Biochemist: The target is a tyrosine-type recombinase/integrase from Waterburya agarophytonicola, and the starting design is a 70-residue minibinder.

Target: MILWHLYCYIFSNTSVLMTIQNKVTNATSVLVIKSLFSFAVQTGYLTLNVGSFLKTPKAKENLADRILDVSQVQGLIKYGVKNDRDRLMLLLMYGCGLRVSEVVGLTWNDFKKHGDGGKVTVFGKGSKTRVVIIPDWLWVRVKEFEKYHRVNQYVFISRNHNKMNRSVVHTMIKRACKRSGIDERASAHWLRHSHASHSLEAGCNLRLLQQSLGHASVTTTERYLHISPDAGSSQFIECDSFS

Starting design: SPKEEQRQIAREFVRWERRKQGGHLSEALFQEIVKVLNRLADIFREDVGIPPSKVLRLSDADIADLRALR

Predicted starting complex, target first:
Amino acid sequence: MILWHLYCYIFSNTSVLMTIQNKVTNATSVLVIKSLFSFAVQTGYLTLNVGSFLKTPKAKENLADRILDVSQVQGLIKYGVKNDRDRLMLLLMYGCGLRVSEVVGLTWNDFKKHGDGGKVTVFGKGSKTRVVIIPDWLWVRVKEFEKYHRVNQYVFISRNHNKMNRSVVHTMIKRACKRSGIDERASAHWLRHSHASHSLEAGCNLRLLQQSLGHASVTTTERYLHISPDAGSSQFIECDSFS
Amino acid sequence: SPKEEQRQIAREFVRWERRKQGGHLSEALFQEIVKVLNRLADIFREDVGIPPSKVLRLSDADIADLRALR
Repeated sequence: MILWHLYCYIFSNTSVLMTIQNKVTNATSVLVIKSLFSFAVQTGYLTLNVGSFLKTPKAKENLADRILDVSQVQGLIKYGVKNDRDRLMLLLMYGCGLRVSEVVGLTWNDFKKHGDGGKVTVFGKGSKTRVVIIPDWLWVRVKEFEKYHRVNQYVFISRNHNKMNRSVVHTMIKRACKRSGIDERASAHWLRHSHASHSLEAGCNLRLLQQSLGHASVTTTERYLHISPDAGSSQFIECDSFS
Repeated sequence: SPKEEQRQIAREFVRWERRKQGGHLSEALFQEIVKVLNRLADIFREDVGIPPSKVLRLSDADIADLRALR
């Protein structure tokens, strides 16, 4: 038992605990490790339960269940909605990773030309802003929608020319999923998760994705790495989306 | 030997975890315990630098012996 006491002291080292935290990302595995430390304390091998400092990650299997494949997203956008307004909302949520609250708040002044495409200033959670690049295939659609549908400062308006209500958009998404044969649990968050996963698979840089999604920490964005195993080993390449 | 000490600790941990689970350890949780013990062994060797002669990585025979304790 002398050698096991030494190993327990090695595991209580901050550098080793950080290695465990970084390398063991499965929630069940972390719970087993915490149980092992509790065992070590209860049996007298440790005096302090250092496993209490390990943070249990959220279950990654639940996130994987909430990712649509590309063909499902294409079907949703093509067949799930019947008008240009709703289709462009879906395209922005998927193509740019925007939240419903961000989409309904978009004004025409938030959009600026950028290279062959555009950029949009997004007002996110906690009064934070970020700039999201709009690829030229999507920029063309934004400009076409502006040409025929611009009425007031808001990009997306109700029949009464008021800013779109978030609950109406959520209802529209539920109907679109039903119409296109998508899981009834699907929501706007699934489009954003799908954007993140698909962007990483296409070789998007994790830092760029973090910035586009408006995450305060890279750790939040890292959740998608386990769903897209090629993203962590991919060479940096230009991120392409629908054309 | 260091490895035999580690085998004894693994047996004690499996028994302790079984008690925690109400006297039965599911195959899924058992497999996760084995995976974790081997992952920690790899961290000891690769990141801490403990010699392989002093770190037990569970063999198929070791796993079979532990499975009998479920």

How does the design sit?

Structural biologist: All the structures and binding effects here are predicted, and none is measured. Two binder helices and a following loop cover a largely hydrophobic, helical surface. The first helix runs from the target's M1, L3 and W4 to its V32, S35, L36 and F39. The second lies against target residues including Y7, I10, F11 and I20. Each variant is compared with the template, meaning the best design so far.

Biochemist: Take W16->Y. The binder's W16, in the first helix, rests against the target's S35, S38, F39 and Q42 and hydrogen-bonds to Q42. Would the variant outcompete the template?

Structural biologist: Plausibly not; they look evenly matched in the prediction, so the template stays. Tyrosine still touches F39 and Q42 but loses the serines and the hydrogen bond. A smaller aromatic ring seems to suffice.

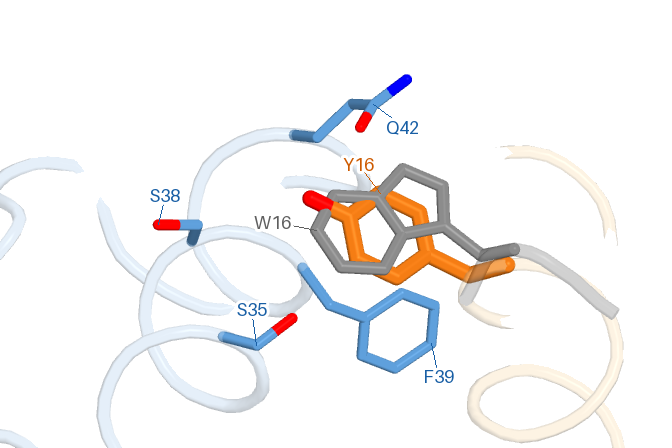
Binder edit W16->Y beside target S35, S38, F39 and Q42, with the old side chain gray, the new one orange and target residues blue. The close-ups each come from a single predicted structure, whose polar contacts are dashed; some don't hold up in repeat predictions, and the text doesn't count them.

Biochemist: In the binder's loop, K54 makes a backbone hydrogen bond to the target's Y7. How would you tag K54->R: better, worse or tie?

Structural biologist: A predicted tie, and it isn't adopted. Arginine keeps the charge and the same bond, which probably depends little on the side chain.

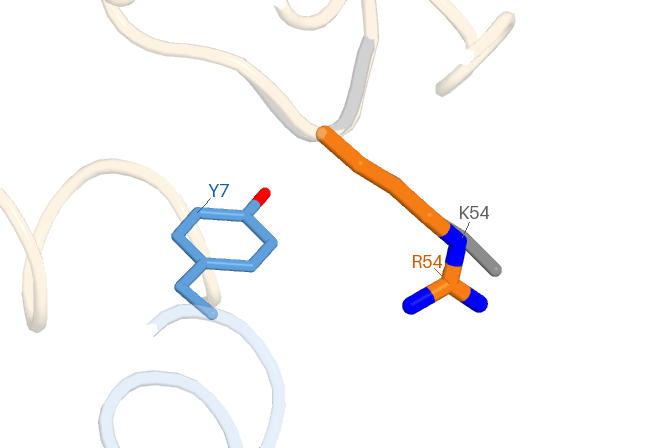
Binder edit K54->R beside target Y7.

Biochemist: The binder's E17, in the first helix, hydrogen-bonds to the target's S35. Does E17->D compromise recognition?

Structural biologist: No, predicted recognition is unaffected, and the template stands. The shorter acid still reaches S35, which may explain the tie, although the binder's F13 loses touch with the target's V32.

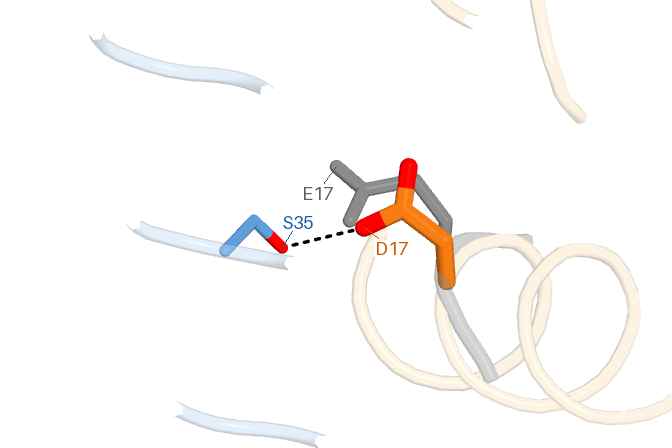
Binder edit E17->D beside target S35.

Biochemist: The binder's Q6, also in the first helix, lies against the target's Y7. Would Q6->I outcompete the template?

Structural biologist: Yes, plausibly it would, and on that prediction it becomes the template. Isoleucine touches the target's L3 and W4 as well as Y7, and a nonpolar side chain likely suits that greasy cluster better than an amide. Around the target's M1, binder Q8 gains a contact and binder E5 loses a hydrogen bond. Binder I50 also leaves Y7.

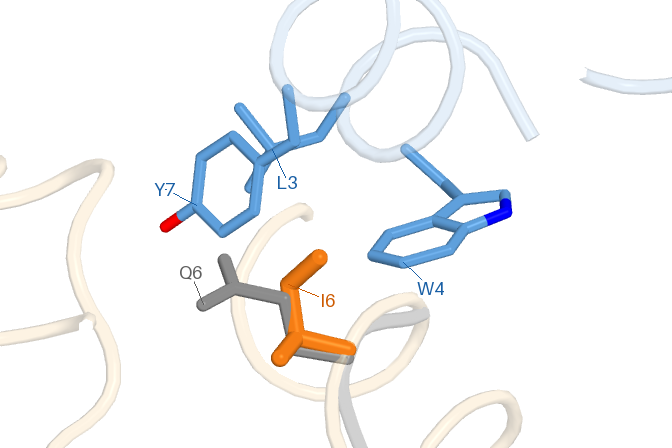
Binder edit Q6->I beside target L3, W4 and Y7.

Biochemist: The binder's K3, at the start of that helix, has no steady target contact. Is K3->L better, worse or a tie?

Structural biologist: Better, as modelled, so it is carried forward. The new leucine only grazes the target's own L3, while binder L56 gains a backbone hydrogen bond to target Y7. The benefit may be indirect, since so light a touch hardly explains it.

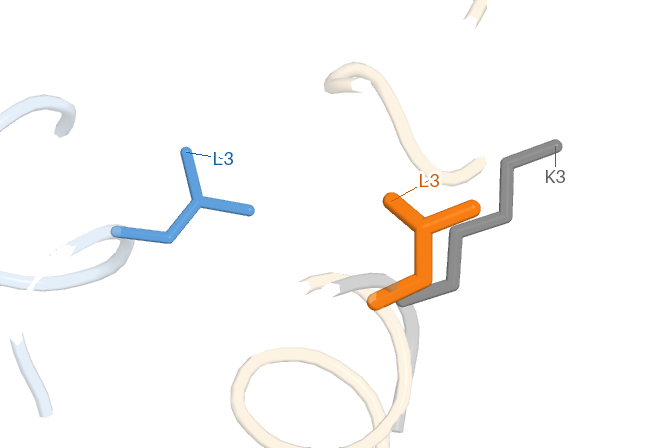
Binder edit K3->L beside the target's L3.

Biochemist: The binder's I6 now nestles against the target's L3, W4 and Y7. Does I6->F compromise recognition?

Structural biologist: Yes, predicted recognition is badly compromised, and I6 stays. Phenylalanine keeps only W4. Binder I9 picks up target Y45, but binder I43 loses target I20. I infer that shape matters along with hydrophobicity: a compact, branched side chain fits where a broad ring does not.

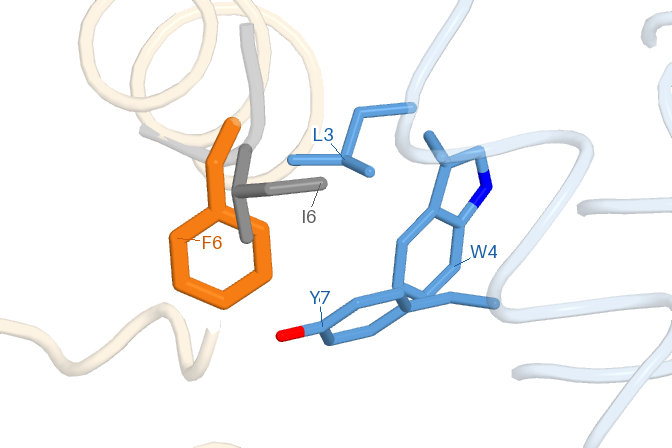
Binder edit I6->F beside target L3, W4 and Y7.

Biochemist: A turn along, the binder's I9 touches the target's M1 and W4. Would I9->R outcompete the template?

Structural biologist: No, it is predicted to lose, so I9 remains. Arginine keeps W4 and reaches Y45 but gives up M1. A long, charged side chain may be a poor replacement between those nonpolar partners.

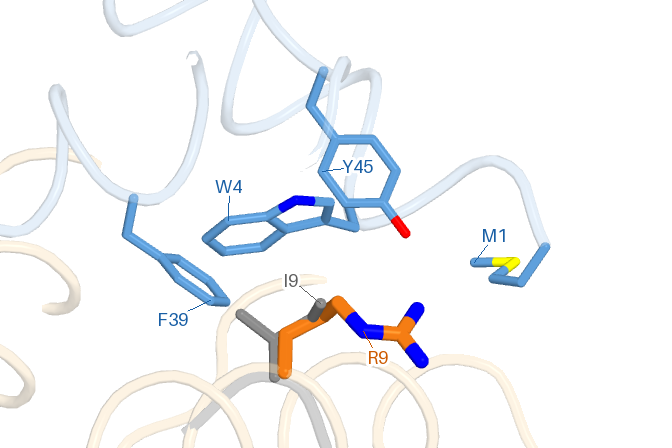
Binder edit I9->R beside target M1, W4, F39 and Y45.

Biochemist: At the tip of the first helix, the binder's P2 sits against the target's L3. What tag does P2->R get?

Structural biologist: A computed tie, leaving the template unchanged. Arginine touches the target's I2 and L3, while binder R39 loses a hydrogen bond to the backbone of target K23. This edge position may have room for a long, charged residue.

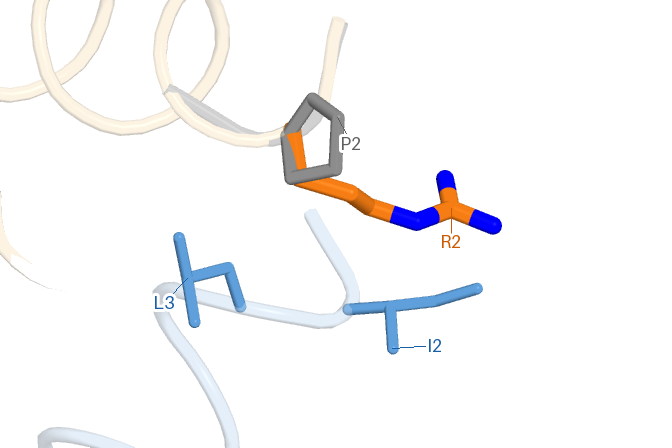
Binder edit P2->R beside target I2 and L3.

Biochemist: Now W16->Y on the current template, where the binder's tryptophan touches the target's F39 and Q42. Is recognition compromised?

Structural biologist: No, it is again predicted to be unaffected, and W16 stays. Tyrosine retains only F39. That contact survives in both comparisons, suggesting that a ring against F39 does the useful work.

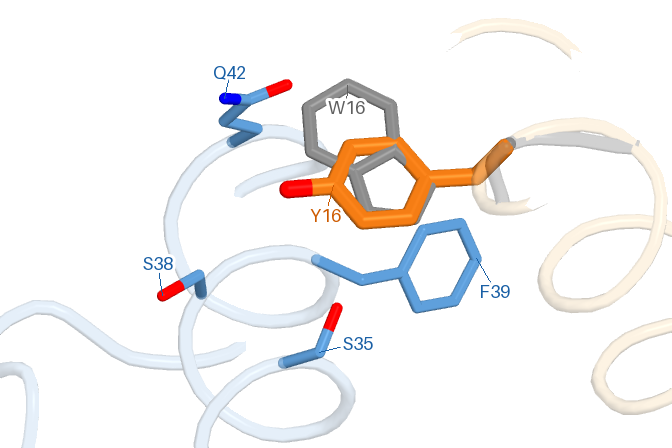
Binder edit W16->Y beside target S35, S38, F39 and Q42.

Biochemist: The binder's E12, in the first helix, also leans on the target's F39. Would E12->V outcompete the template?

Structural biologist: No, it is expected to lose by a wide margin, so E12 is kept. Valine still touches F39, and the local contact doesn't explain the result. Elsewhere, the binder's P2, E5 and I6 lose contacts with the target's L3, M1 and W4, respectively. The second helix gains contacts, including a salt bridge from binder E46 to target K23. Valine is a poorer helix former than glutamate and might unsettle the first helix.

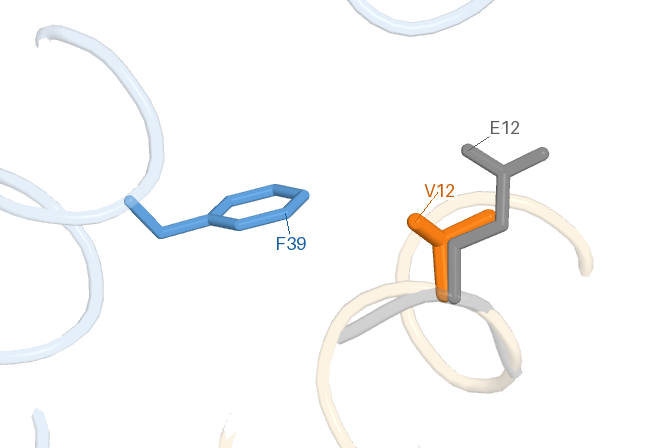
Binder edit E12->V beside target F39.

Biochemist: In the loop, the binder's V55 just brushes the target's Y7. Better, worse or tie for V55->F?

Structural biologist: Worse, by prediction, and it is dropped. Phenylalanine makes fuller contact with Y7, but binder L40 loses target I33. Accommodating the ring may disturb the fit elsewhere.

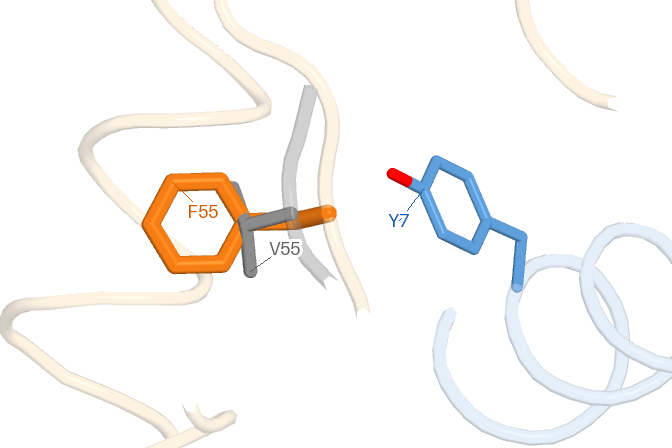
Binder edit V55->F beside target Y7.

Biochemist: Back to the binder's P2, against the target's L3. Does P2->N compromise recognition?

Structural biologist: No, modelled recognition is unaffected, and proline stays. Asparagine keeps the L3 contact. With proline, arginine and asparagine all comparable, this position appears permissive.

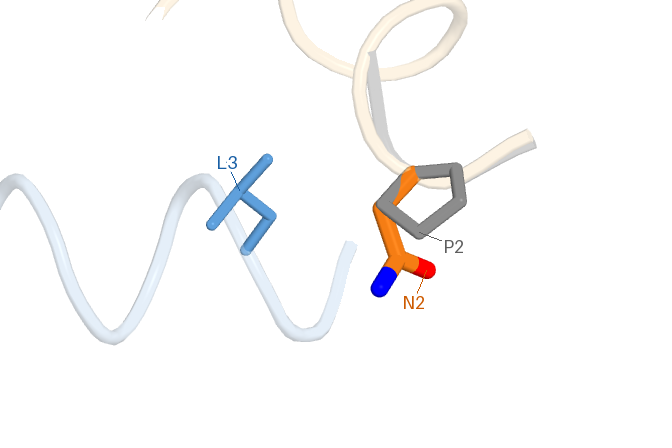
Binder edit P2->N beside target L3.

Biochemist: The binder's F13, midway along the first helix, sits among the target's V32, S35, L36 and F39. Would F13->M outcompete the template?

Structural biologist: No, it is predicted to lose heavily, and F13 stays. The variant can't be placed reliably on the target, so I can't describe new contacts. Methionine is hydrophobic too, but its flexible chain probably can't fill this patch as a rigid ring does.

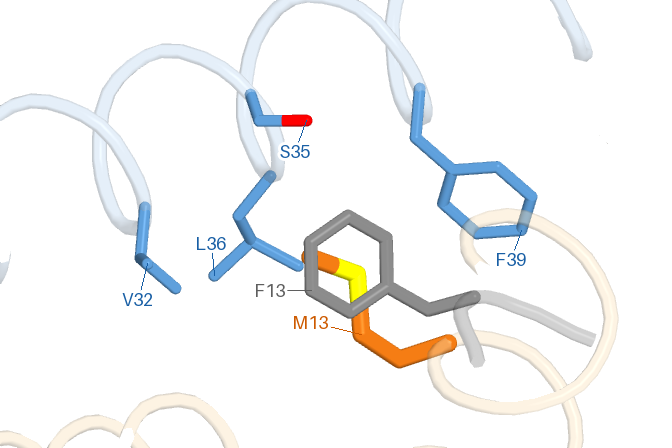
Binder edit F13->M beside target V32, S35, L36 and F39.

Biochemist: In this template the binder's E5, in the first helix, touches the target's M1 and hydrogen-bonds to the backbone of its I2 and L3. How do you tag E5->M?

Structural biologist: Far worse in the prediction, so E5 is retained. Methionine keeps the M1 contact but loses the hydrogen bonds, and binder I9 comes away from M1. Glutamate likely caps the exposed backbone amides at the start of the target's helix, which methionine cannot do well.

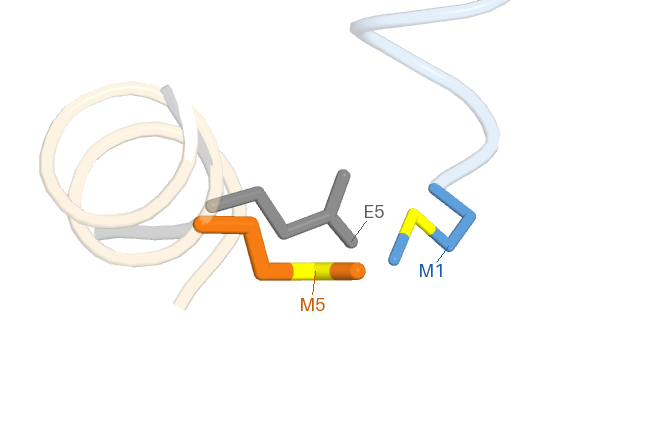
Binder edit E5->M beside target M1.

Biochemist: Consider E32->D, F44->L and K54->R together. In the binder's second helix, E32 touches the target's T28, S29 and V32 and hydrogen-bonds to S29, while F44 lies against target Y7, I10 and F11. Binder K54 touches target L3 and has its backbone bond to Y7. Is recognition compromised?

Structural biologist: No, predicted recognition improves, and all three edits enter the template. D32 only skims T28 and V32, without the S29 bonds. L44 and R54 keep their predecessors' partners. Leucine might fit its hydrophobic patch more comfortably, but the contacts don't explain the gain. K54->R alone ties on the starting design, and the other edits are never isolated, so none can take the credit.

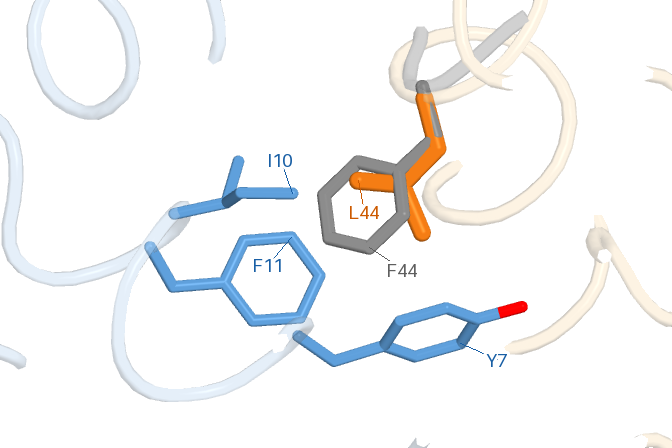
Binder edit F44->L beside target Y7, I10 and F11.

Biochemist: Now E5->T, I9->W and F13->M together, all in the first helix. Binder E5 touches the target's M1 and L3 and bonds to the backbone of I2 and L3. Binder I9 touches target M1 and W4, and binder F13 meets target V32, S35, L36 and F39. Would this variant outcompete the template?

Structural biologist: No, the prediction has it far behind, and none of these edits is kept. No trustworthy binding arrangement emerges. F13->M has that effect alone and may be sufficient here, so we can't judge the threonine or tryptophan separately.

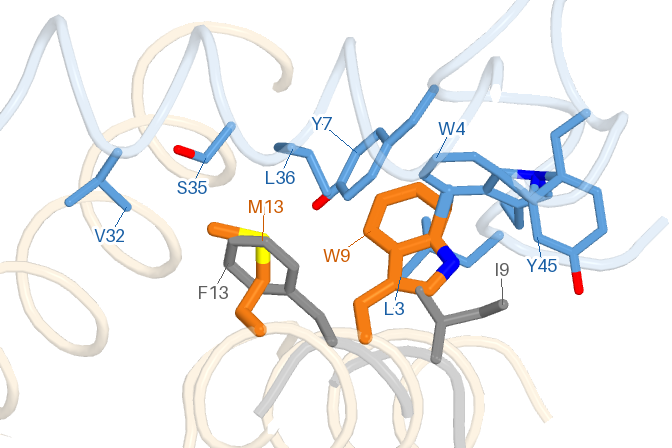
Binder edits F13->M and I9->W beside target L3, W4, Y7, V32, S35, L36 and Y45.

Biochemist: With the binder's I9 still against the target's M1 and W4, is I9->F better, worse or a tie?

Structural biologist: Worse, as computed, so isoleucine stays. The ring touches the target's W4, L36, F39 and Y45 but loses M1. Binder L37 gains target L36, while binder F13, W16 and L40 lose target V32, S38 and I33, respectively. Like arginine, phenylalanine swaps M1 for more distant partners, suggesting that larger side chains fit poorly whether charged or nonpolar.

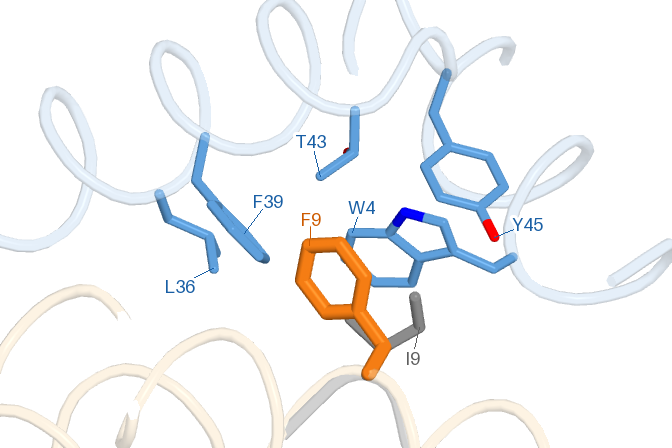
Binder edit I9->F beside target W4, L36, F39, T43 and Y45.

Biochemist: Which design comes out best overall?

Structural biologist: The one carrying K3->L, Q6->I, E32->D, F44->L and K54->R. It is predicted to bind far better than the starting design, with a confidently modelled interface.

Final design: SPLEEIRQIAREFVRWERRKQGGHLSEALFQDIVKVLNRLADILREDVGIPPSRVLRLSDADIADLRALR

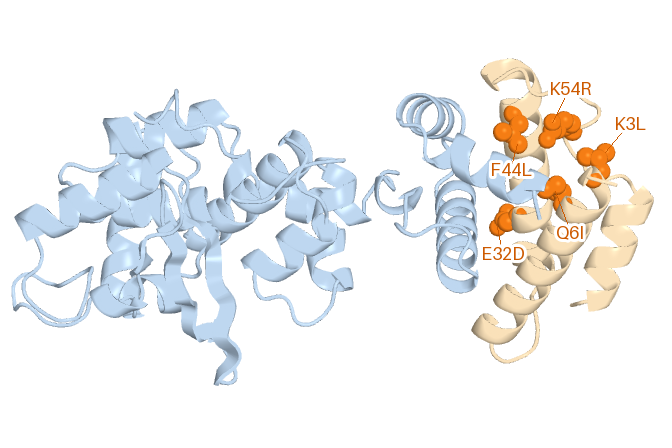
The whole final complex, with the target pale blue, the binder pale orange and side chains that differ from the start as orange spheres.

Biochemist: So what does this target want from a binder?

Structural biologist: The predictions favor a closely fitted first helix. That means isoleucine at binder positions 6 and 9 against the target's M1, L3, W4 and Y7, and phenylalanine at 13 against its V32, L36 and F39. They favor glutamate at 5 for the target's exposed backbone, glutamate over valine at 12, and leucine over lysine at 3. Position 16 accepts tryptophan or tyrosine, 17 either acid and 54 lysine or arginine, while 2 is permissive.

In the second helix, the binder's V36, L40, I43, L44 and V48 supply a nonpolar face, and its D47 pairs with the target's K23. Of these, only 44 is varied, and only alongside other edits, so their individual importance is uncertain.

The predictions argue against phenylalanine at 6, 9 or 55, arginine at 9, and methionine at 5 or 13. Added bulk or hydrophobicity is no benefit in itself, and the favored side chains are those that appear to fit while preserving the contacts around them.